Biochemist: Which surface of the target does this nanobody cover? The target is a Fido domain-containing protein from Fusobacterium.

Target sequence: MDYQLKNSNSDGEKLKIILEYHIKFERIHPFSDGNGRTGRLIMLALMLENNLTPFVITVENKAKYMDILRNQDIESFVGLVEPLMEEEKKRIIAFKKLSNLQI

Starting nanobody: QVQLQESGGGTVQPGGSLKLSCSAAPEFMASLKKVGWFRQAPGQEREFVAGITWGVGVTYYADSVKGRFTISRDNAMNAVYLQMNSVKAEDTAVYYCAAATNYGGIRYSSDFDYWGQGTQVTVSS

Structure prediction before any mutation:
């Protein structure tokens, strides 16, 4: 996985690889597993290392997220994550604007 | 009015290459969340070829074109491309660009709201 990421993949390829790894990680390491915190922290770290905007699985998305993991459904996972990443980008832009005004 | 415009179609020999383009006005392109390429041969149903998301740019391919076709986008040119390599006779079809303003599925015609008029690709010796 680390080798694939280091070979200069596009942001879309990087995201897909990271999400596929997360699905595999949660299958291999079933923390029994209403707890998947370790897998999500690893996913966050990989996102940040690859300059991808991170995201958080909200309470309202938890059921869909668990279905994605159960079905190993990468396409639905991407469909869940991209809107969440877009919302986080909007928050980052708004925060920078407020910080510049305070200066 | 047609908001998506395909170009780059034509005749190509088996094993050859062709690049299709799909473009639109900058404001319309900025509103999109996904773009797909579909194709329809005479007497066949329209089928998915490739798709790309507008956010991070995740790509999807039909099994029949994997490894031969590449979808990409160019935000500066407000275009999405389909690079067709190692073409085969079965790739002969009218190719359609499709787009939507919502995230979601990308593999079905019903996933898309906007369609171009199509461009013919013919693979012949």
């Amino acid at each position: 996985m680390d080798y694939q990421l280091k070979n200069s993949n596009s942001d879309g390829e990087k995201l897909k690889i990271i999400l596929e790894y997360h699905i595999k990680f949660e299958r291999i390491h079933p923390f029994s597993d209403g707890n998947g915190r370790t897998g999500r922290l690893i996913m966050l770290a990989l996102m940040l290392e690859n300059n991808l905007t991170p995201f958080v699985i909200t309470v309202e998305n938890k059921a869909k997220y668990m279905d994605i993991l159960r079905n190993q459904d990468i396409e639905s996972f991407v469909g869940l994550v991209e809107p969440l990443m877009e919302e986080e980008k909007k928050r980052i832009i708004a925060f920078k604007k407020l910080s510049n005004l305070q200066i | 009015q047609v908001q998506l415009q395909e170009s780059g179609g034509g005749t190509v020999q088996p094993g050859g290459s062709l690049k299709l383009s799909c473009s639109a006005a900058p404001e319309f392109m900025a509103s999109l969340k996904k773009v797909g390429w579909f194709r329809q041969a005479p007497g066949q149903e329209r089928e998915f070829v490739a798709g790309i998301t507008w956010g991070v740019g995740v790509t999807y391919y039909a099994d029949s074109v994997k490894g031969r076709f590449t979808i990409s986008r160019d935000n500066a040119m407000n275009a999405v491309y389909l690079q067709m390599n190692s073409v085969k006779a079965e790739d002969t079809a009218v190719y359609y660009c499709a787009a939507a303003t919502n995230y979601g599925g990308i593999r079905y015609s019903s996933d898309f709201d906007y369609w171009g008029q199509g461009t013919q690709v013919t693979v012949s010796s």

Structural biologist: A largely helical one. Numbering each chain sequentially, without an antibody scheme, the nanobody's CDR2 lies across target Gly12, Leu15, Lys16, Val78 and Met85, while CDR2 and CDR3 both reach target Glu75 and Glu82. All structures and binding effects here are computed, not measured.

Biochemist: After p.Val56Asp, p.Val58Leu and p.Tyr103Lys in the binder, does binding go down?

Structural biologist: Yes, predicted binding falls sharply. In the starting binder, Val56 rests against target Leu15 and Met85, Val58 against target Gly12, Lys16 and Val78, and Tyr103 against target Glu82 and Pro83. The variant cannot be placed reliably. A carboxylate beside hydrophobic side chains is plausibly costly, but the three effects cannot be separated.

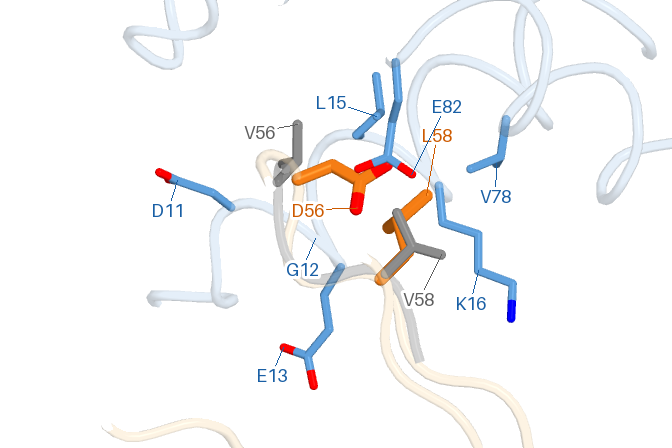
Binder p.Val56Asp and p.Val58Leu on the earlier pose, with old side chains gray, new ones orange and target residues, including Leu15, Lys16 and Val78, blue. Throughout, dashed lines are the polar contacts of just the one model drawn; some don't hold up in repeat predictions, and the text doesn't count them.

Biochemist: Does p.Tyr103Arg strengthen or weaken the complex?

Structural biologist: It strengthens the modelled complex and becomes the running best. This CDR3 tyrosine hydrogen-bonds to target Glu86; arginine instead forms a salt bridge with target Glu82 and lies against Gly79 and Pro83. A long, positive side chain seems suited to this acidic helix.

Other contacts shift too. Binder Gly57 and Ile106 gain backbone hydrogen bonds to target Glu82 and Glu75, respectively, while losses include binder Lys33's salt bridge with target Glu86.

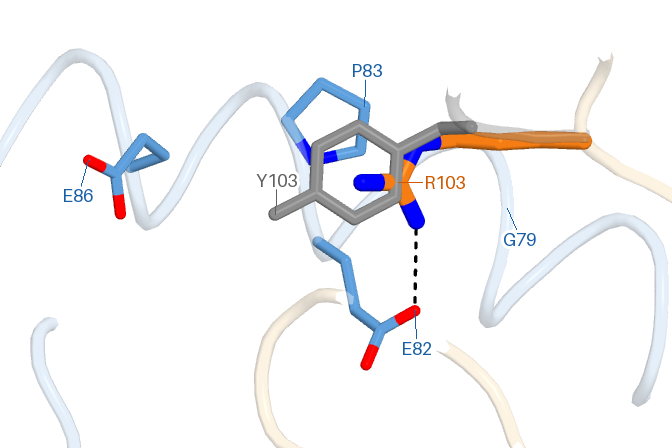
Binder p.Tyr103Arg with target Gly79, Glu82, Pro83 and Glu86.

Biochemist: What happens to binding with p.Arg103Gln, p.Gly104Tyr and p.Arg107Leu?

Structural biologist: It is predicted to decrease greatly. The mutations remove the charges that pair binder Arg103 with target Glu82 and binder Arg107 with target Glu75, and put a ring where glycine just grazes the target. Lost attraction or crowding could be responsible, but there is no dependable pose to inspect.

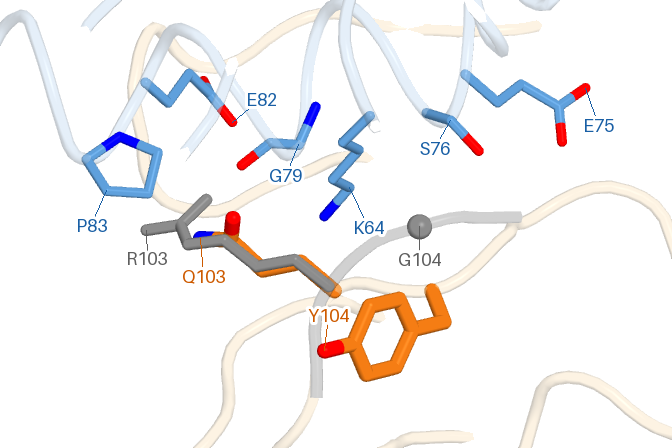
Binder p.Arg103Gln and p.Gly104Tyr on the earlier pose, with target Glu75, Ser76, Gly79 and Glu82.

Biochemist: Do p.Gly55Glu, p.Gly57Val and p.Gly104Arg favor binding or disfavor it?

Structural biologist: They strongly disfavor it in the prediction, leaving the binder's placement uncertain. Binder Gly55 and Gly57 sit by target Glu82, which might repel an added glutamate. Replacing three glycines could also restrict backbone shapes the loops need.

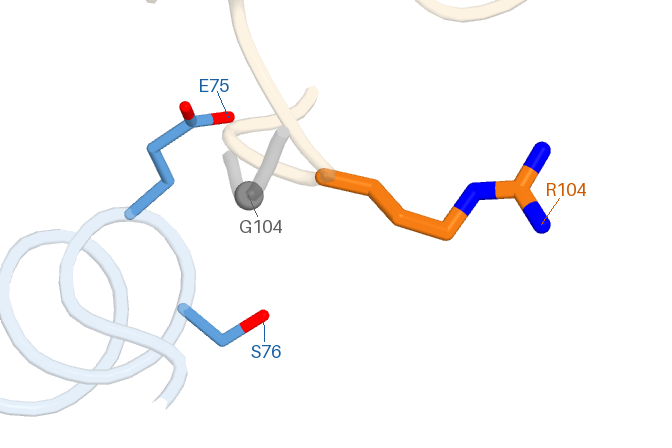
Binder p.Gly104Arg on the earlier pose, with target Glu75 and Ser76.

Biochemist: Were the binder to carry p.Asn102Thr, p.Gly105Lys and p.Tyr108Arg, how would it fare?

Structural biologist: Likely better than the running best, so all three CDR3 mutations carry forward. Binder Gly105 only brushes target Glu75, whereas lysine lies along it and reaches target Asp73 for a salt bridge. Binder positions 102 and 108 make no lasting contact before or after. The lysine offers the visible explanation, though this variant does not isolate it.

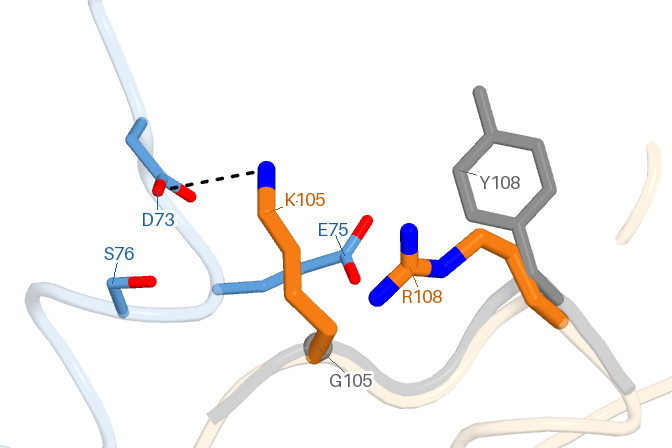
Binder p.Gly105Lys and p.Tyr108Arg with target Asp73, Glu75 and Ser76.

Biochemist: Is binding preserved in the p.Lys105Tyr variant?

Structural biologist: No, predicted binding is reduced. Tyrosine still touches target Glu75 and hydrogen-bonds to target Asp73 and Ser76, but the salt bridge goes, as does binder Ile106's packing against Glu75. Neutral hydrogen bonds apparently do not replace a positive charge at this acidic patch.

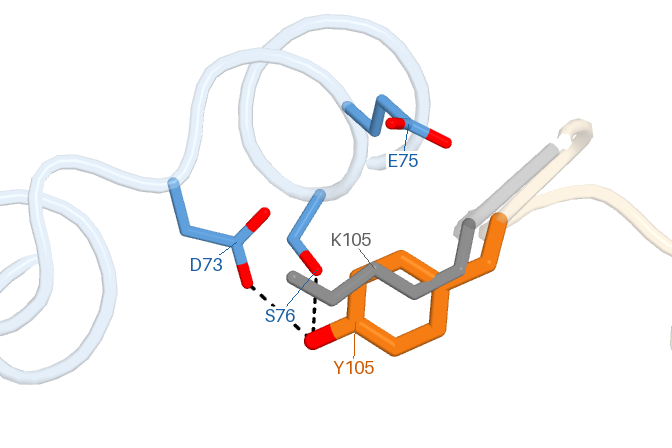
Binder p.Lys105Tyr with target Asp73, Glu75 and Ser76.

Biochemist: After p.Arg107Tyr, does binding go down?

Structural biologist: Yes, computed binding drops steeply. Both side chains lean on target Glu75, but only arginine forms a salt bridge with it. Neighboring binder Ile106 also loses its packing there. That suggests contact alone is insufficient at position 107, and charge pairing matters.

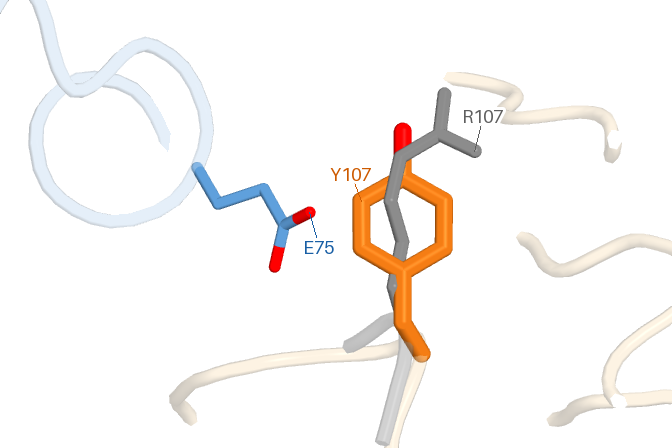
Binder p.Arg107Tyr with target Glu75.

Biochemist: Does p.Gly57Lys strengthen or weaken the complex?

Structural biologist: Neither, by prediction, so glycine stays. Its backbone hydrogen bond to target Glu82 is lost, and lysine only skims that residue. Binder Gly55 picks up such a bond instead, while binder Val56 trades contact with target Met85 for packing and a backbone bond with target Gly12. These exchanges may cancel, and the added charge finds no salt-bridge partner.

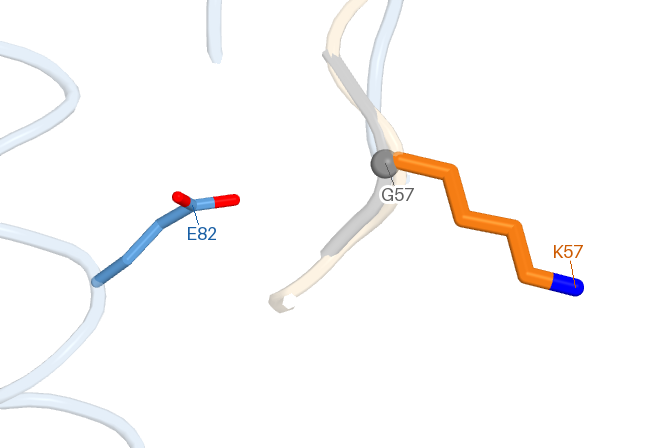
Binder p.Gly57Lys with target Glu82.

Biochemist: Suppose p.Val56Phe, p.Val58Trp and p.Tyr60Asp go in together. What happens to binding?

Structural biologist: It is expected to decrease greatly, and no trustworthy pose emerges. Tryptophan may be too large for binder Val58's place against target Gly12, Lys16 and Val78. Aspartate replaces a ring resting on target Lys16 and Glu75, and might repel the latter. No single mutation can be blamed.

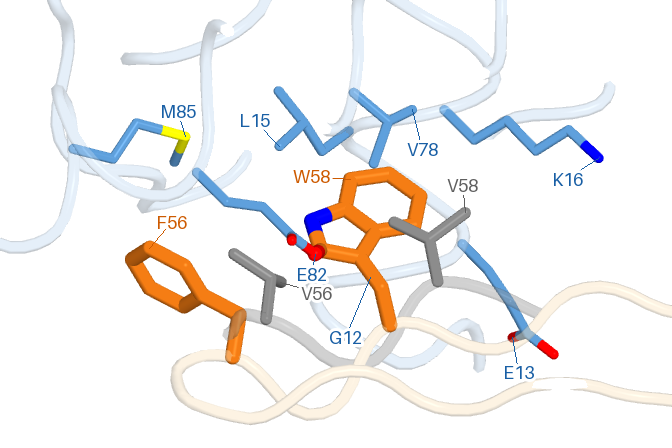
Binder p.Val58Trp and p.Val56Phe with target Gly12, Leu15, Lys16, Val78 and Met85.

Biochemist: Does p.Lys105Thr favor binding or disfavor it?

Structural biologist: It disfavors predicted binding. Threonine keeps contact with target Glu75 but cannot form the salt bridge to target Asp73. With both a small and a large neutral replacement falling short, lysine's charge and reach look like the useful features.

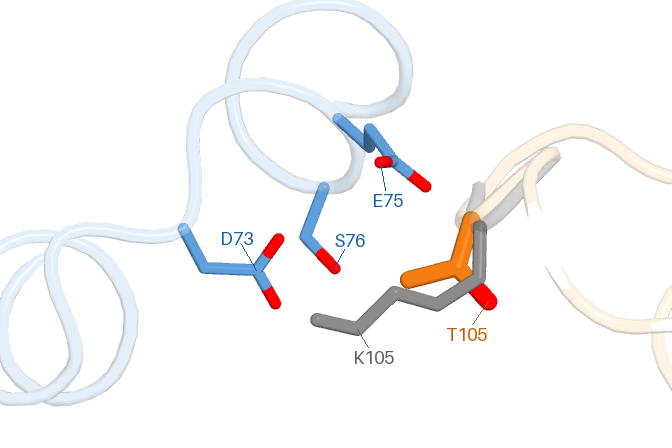
Binder p.Lys105Thr with target Asp73, Glu75 and Ser76.

Biochemist: How would a binder carrying p.Tyr60Asn fare against the running best?

Structural biologist: Likely far worse. This CDR2 tyrosine lies against target Lys16 and Glu75; asparagine offers a hydrogen bond to Lys16 but loses the packing. Charged side chains have nonpolar stems, and covering them with a broad ring is probably worth more here than that bond.

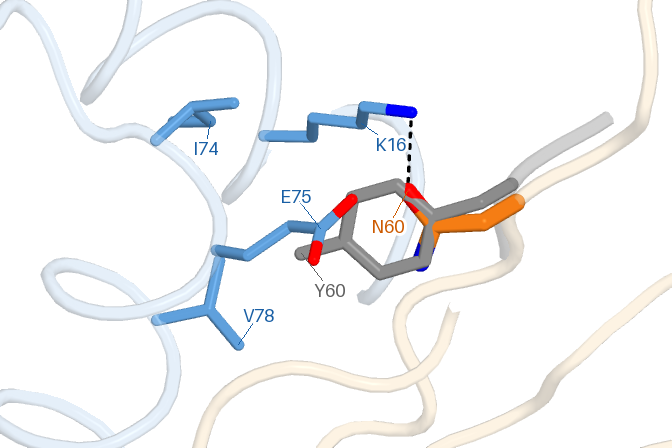
Binder p.Tyr60Asn with target Lys16, Ile74, Glu75 and Val78.

Biochemist: Is binding preserved with p.Tyr60Leu, p.Arg103Tyr and p.Lys105Asp?

Structural biologist: No, modelled binding is greatly reduced. Leucine retains packing against target Lys16 and Glu75, but binder positions 103 and 105 lose their salt bridges, and binder Ile106 loses its hold on Glu75. Binder Arg107 gains a bridge to target Asp73, evidently without making up the difference. Aspartate may be repelled by this acidic patch, though its share is unresolved.

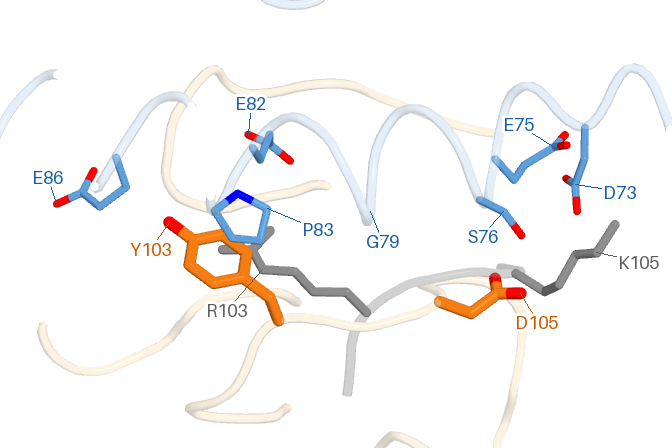
Binder p.Arg103Tyr and p.Lys105Asp with target Asp73, Glu75, Glu82 and Pro83.

Biochemist: After p.Trp54Met, p.Val56Tyr and p.Asp113Ala, does binding go down?

Structural biologist: No, predicted binding goes up, and all three join the running best. Like valine, binder Tyr56 contacts target Leu15, Glu82 and Met85; it gives up target Asp11 and gains a backbone-to-backbone hydrogen bond with target Gly12. Binder Thr53 regains packing against Glu82, while binder Gly57 loses its bond there.

The ring may fill this partly hydrophobic site better. Binder positions 54 and 113 have no persistent target contact either way, but could contribute through loop shape or overall charge.

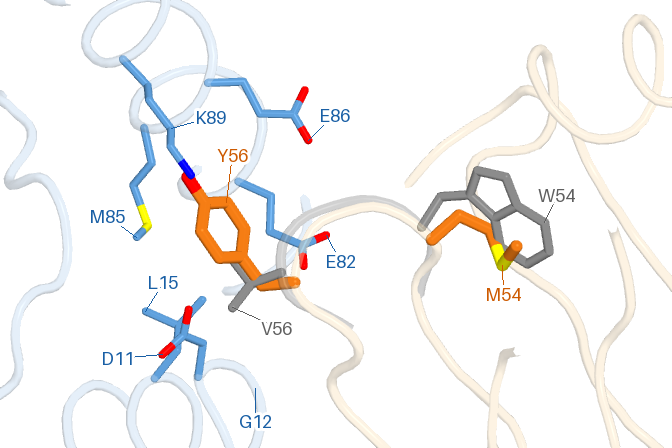
Binder p.Val56Tyr and p.Trp54Met with target Gly12, Leu15, Glu82 and Met85.

Biochemist: Do p.Tyr56Leu, p.Tyr60Glu and p.Gly104Gln strengthen or weaken the complex?

Structural biologist: They weaken it severely in the prediction, and the new contacts cannot be assigned. The binder loses the rings lying on target Leu15 and Met85 and on target Lys16 and Glu75. An acid near Glu75, or added bulk at binder position 104, could compound that loss.

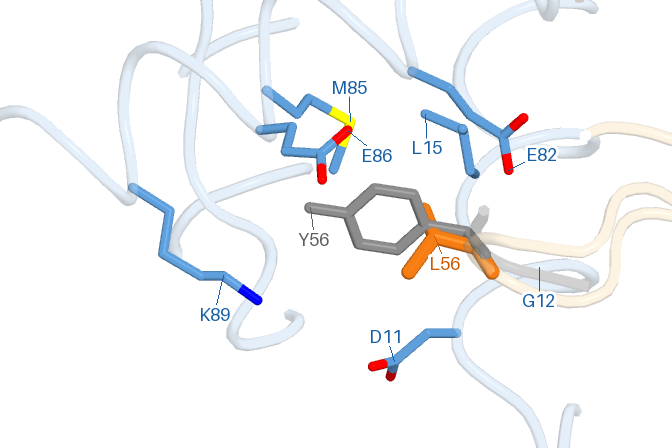
Binder p.Tyr56Leu with target Gly12, Leu15, Glu82 and Met85.

Biochemist: What happens on introducing p.Gly57Leu, p.Thr59Val and p.Tyr60Asn?

Structural biologist: Computed binding decreases greatly. Binder Leu57 reaches target Ser8, and binder Val59 keeps threonine's backbone bond to target Lys16. However, binder Asn60 again swaps ring packing for a hydrogen bond, and binder Lys105 stops packing against target Glu75. Since p.Tyr60Asn is very costly alone, it may explain much of this.

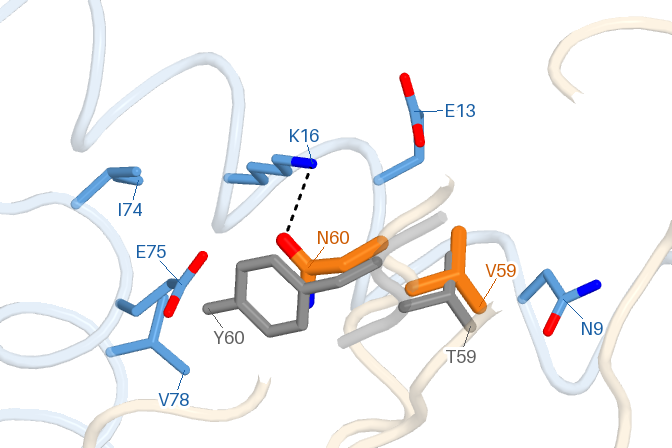
Binder p.Tyr60Asn and p.Thr59Val with target Glu13, Lys16, Glu75 and Val78.

Biochemist: Do p.Val58Phe, p.Tyr60His and p.Gly104Asn favor binding or disfavor it?

Structural biologist: They are predicted to disfavor it heavily. Phenylalanine may crowd valine's site by target Gly12 and Val78, histidine offers less surface than tyrosine, and asparagine adds bulk near target Ser76 and Gly79. Without a reliable pose, contacts cannot settle the cause.

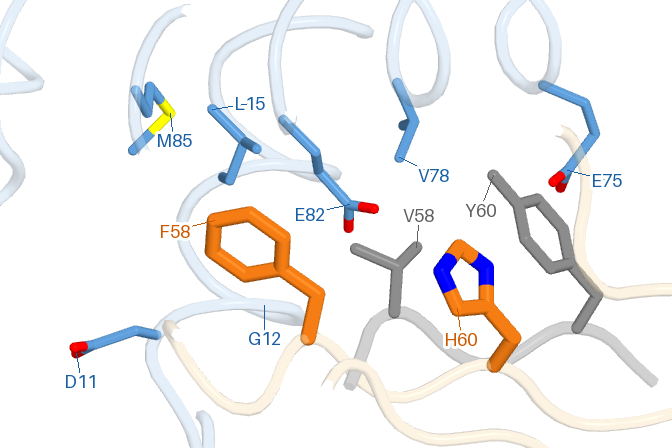
Binder p.Val58Phe and p.Tyr60His with target Gly12, Leu15, Glu75 and Val78.

Biochemist: Which design is best overall?

Structural biologist: The one combining p.Trp54Met, p.Val56Tyr, p.Asn102Thr, p.Tyr103Arg, p.Gly105Lys, p.Tyr108Arg and p.Asp113Ala. It is predicted to bind far better than the start, with a confidently modelled interface.

Its sequence: QVQLQESGGGTVQPGGSLKLSCSAAPEFMASLKKVGWFRQAPGQEREFVAGITMGYGVTYYADSVKGRFTISRDNAMNAVYLQMNSVKAEDTAVYYCAAATTRGKIRRSSDFAYWGQGTQVTVSS

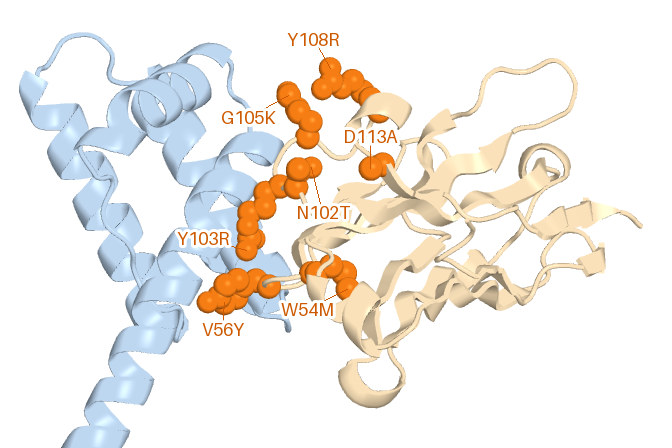
The final complex, with the target pale blue, the binder pale orange and side chains differing from the start as orange spheres.

Biochemist: So what does this target want from a binder?

Structural biologist: The predictions favor long, positive CDR3 side chains with specific partners: binder Arg103 with target Glu82 and Glu86, binder Lys105 with target Asp73, and binder Arg107 with target Glu75, which binder Ile106 also holds.

In CDR2 they favor packing: tyrosine at binder position 60 against target Lys16 and Glu75 and, less certainly, tyrosine at 56 over target Leu15 and Met85 and a compact valine at 58. Hydrogen bonds from binder Thr53 and the backbone at 56 and 59 support that fit.

They argue against neutralizing binder positions 105 or 107, or shrinking Tyr60 to a small polar residue. Acids at the interface, larger residues at binder position 58 and replacements for binder Gly104 also look unfavorable, although that evidence comes only from combined mutations.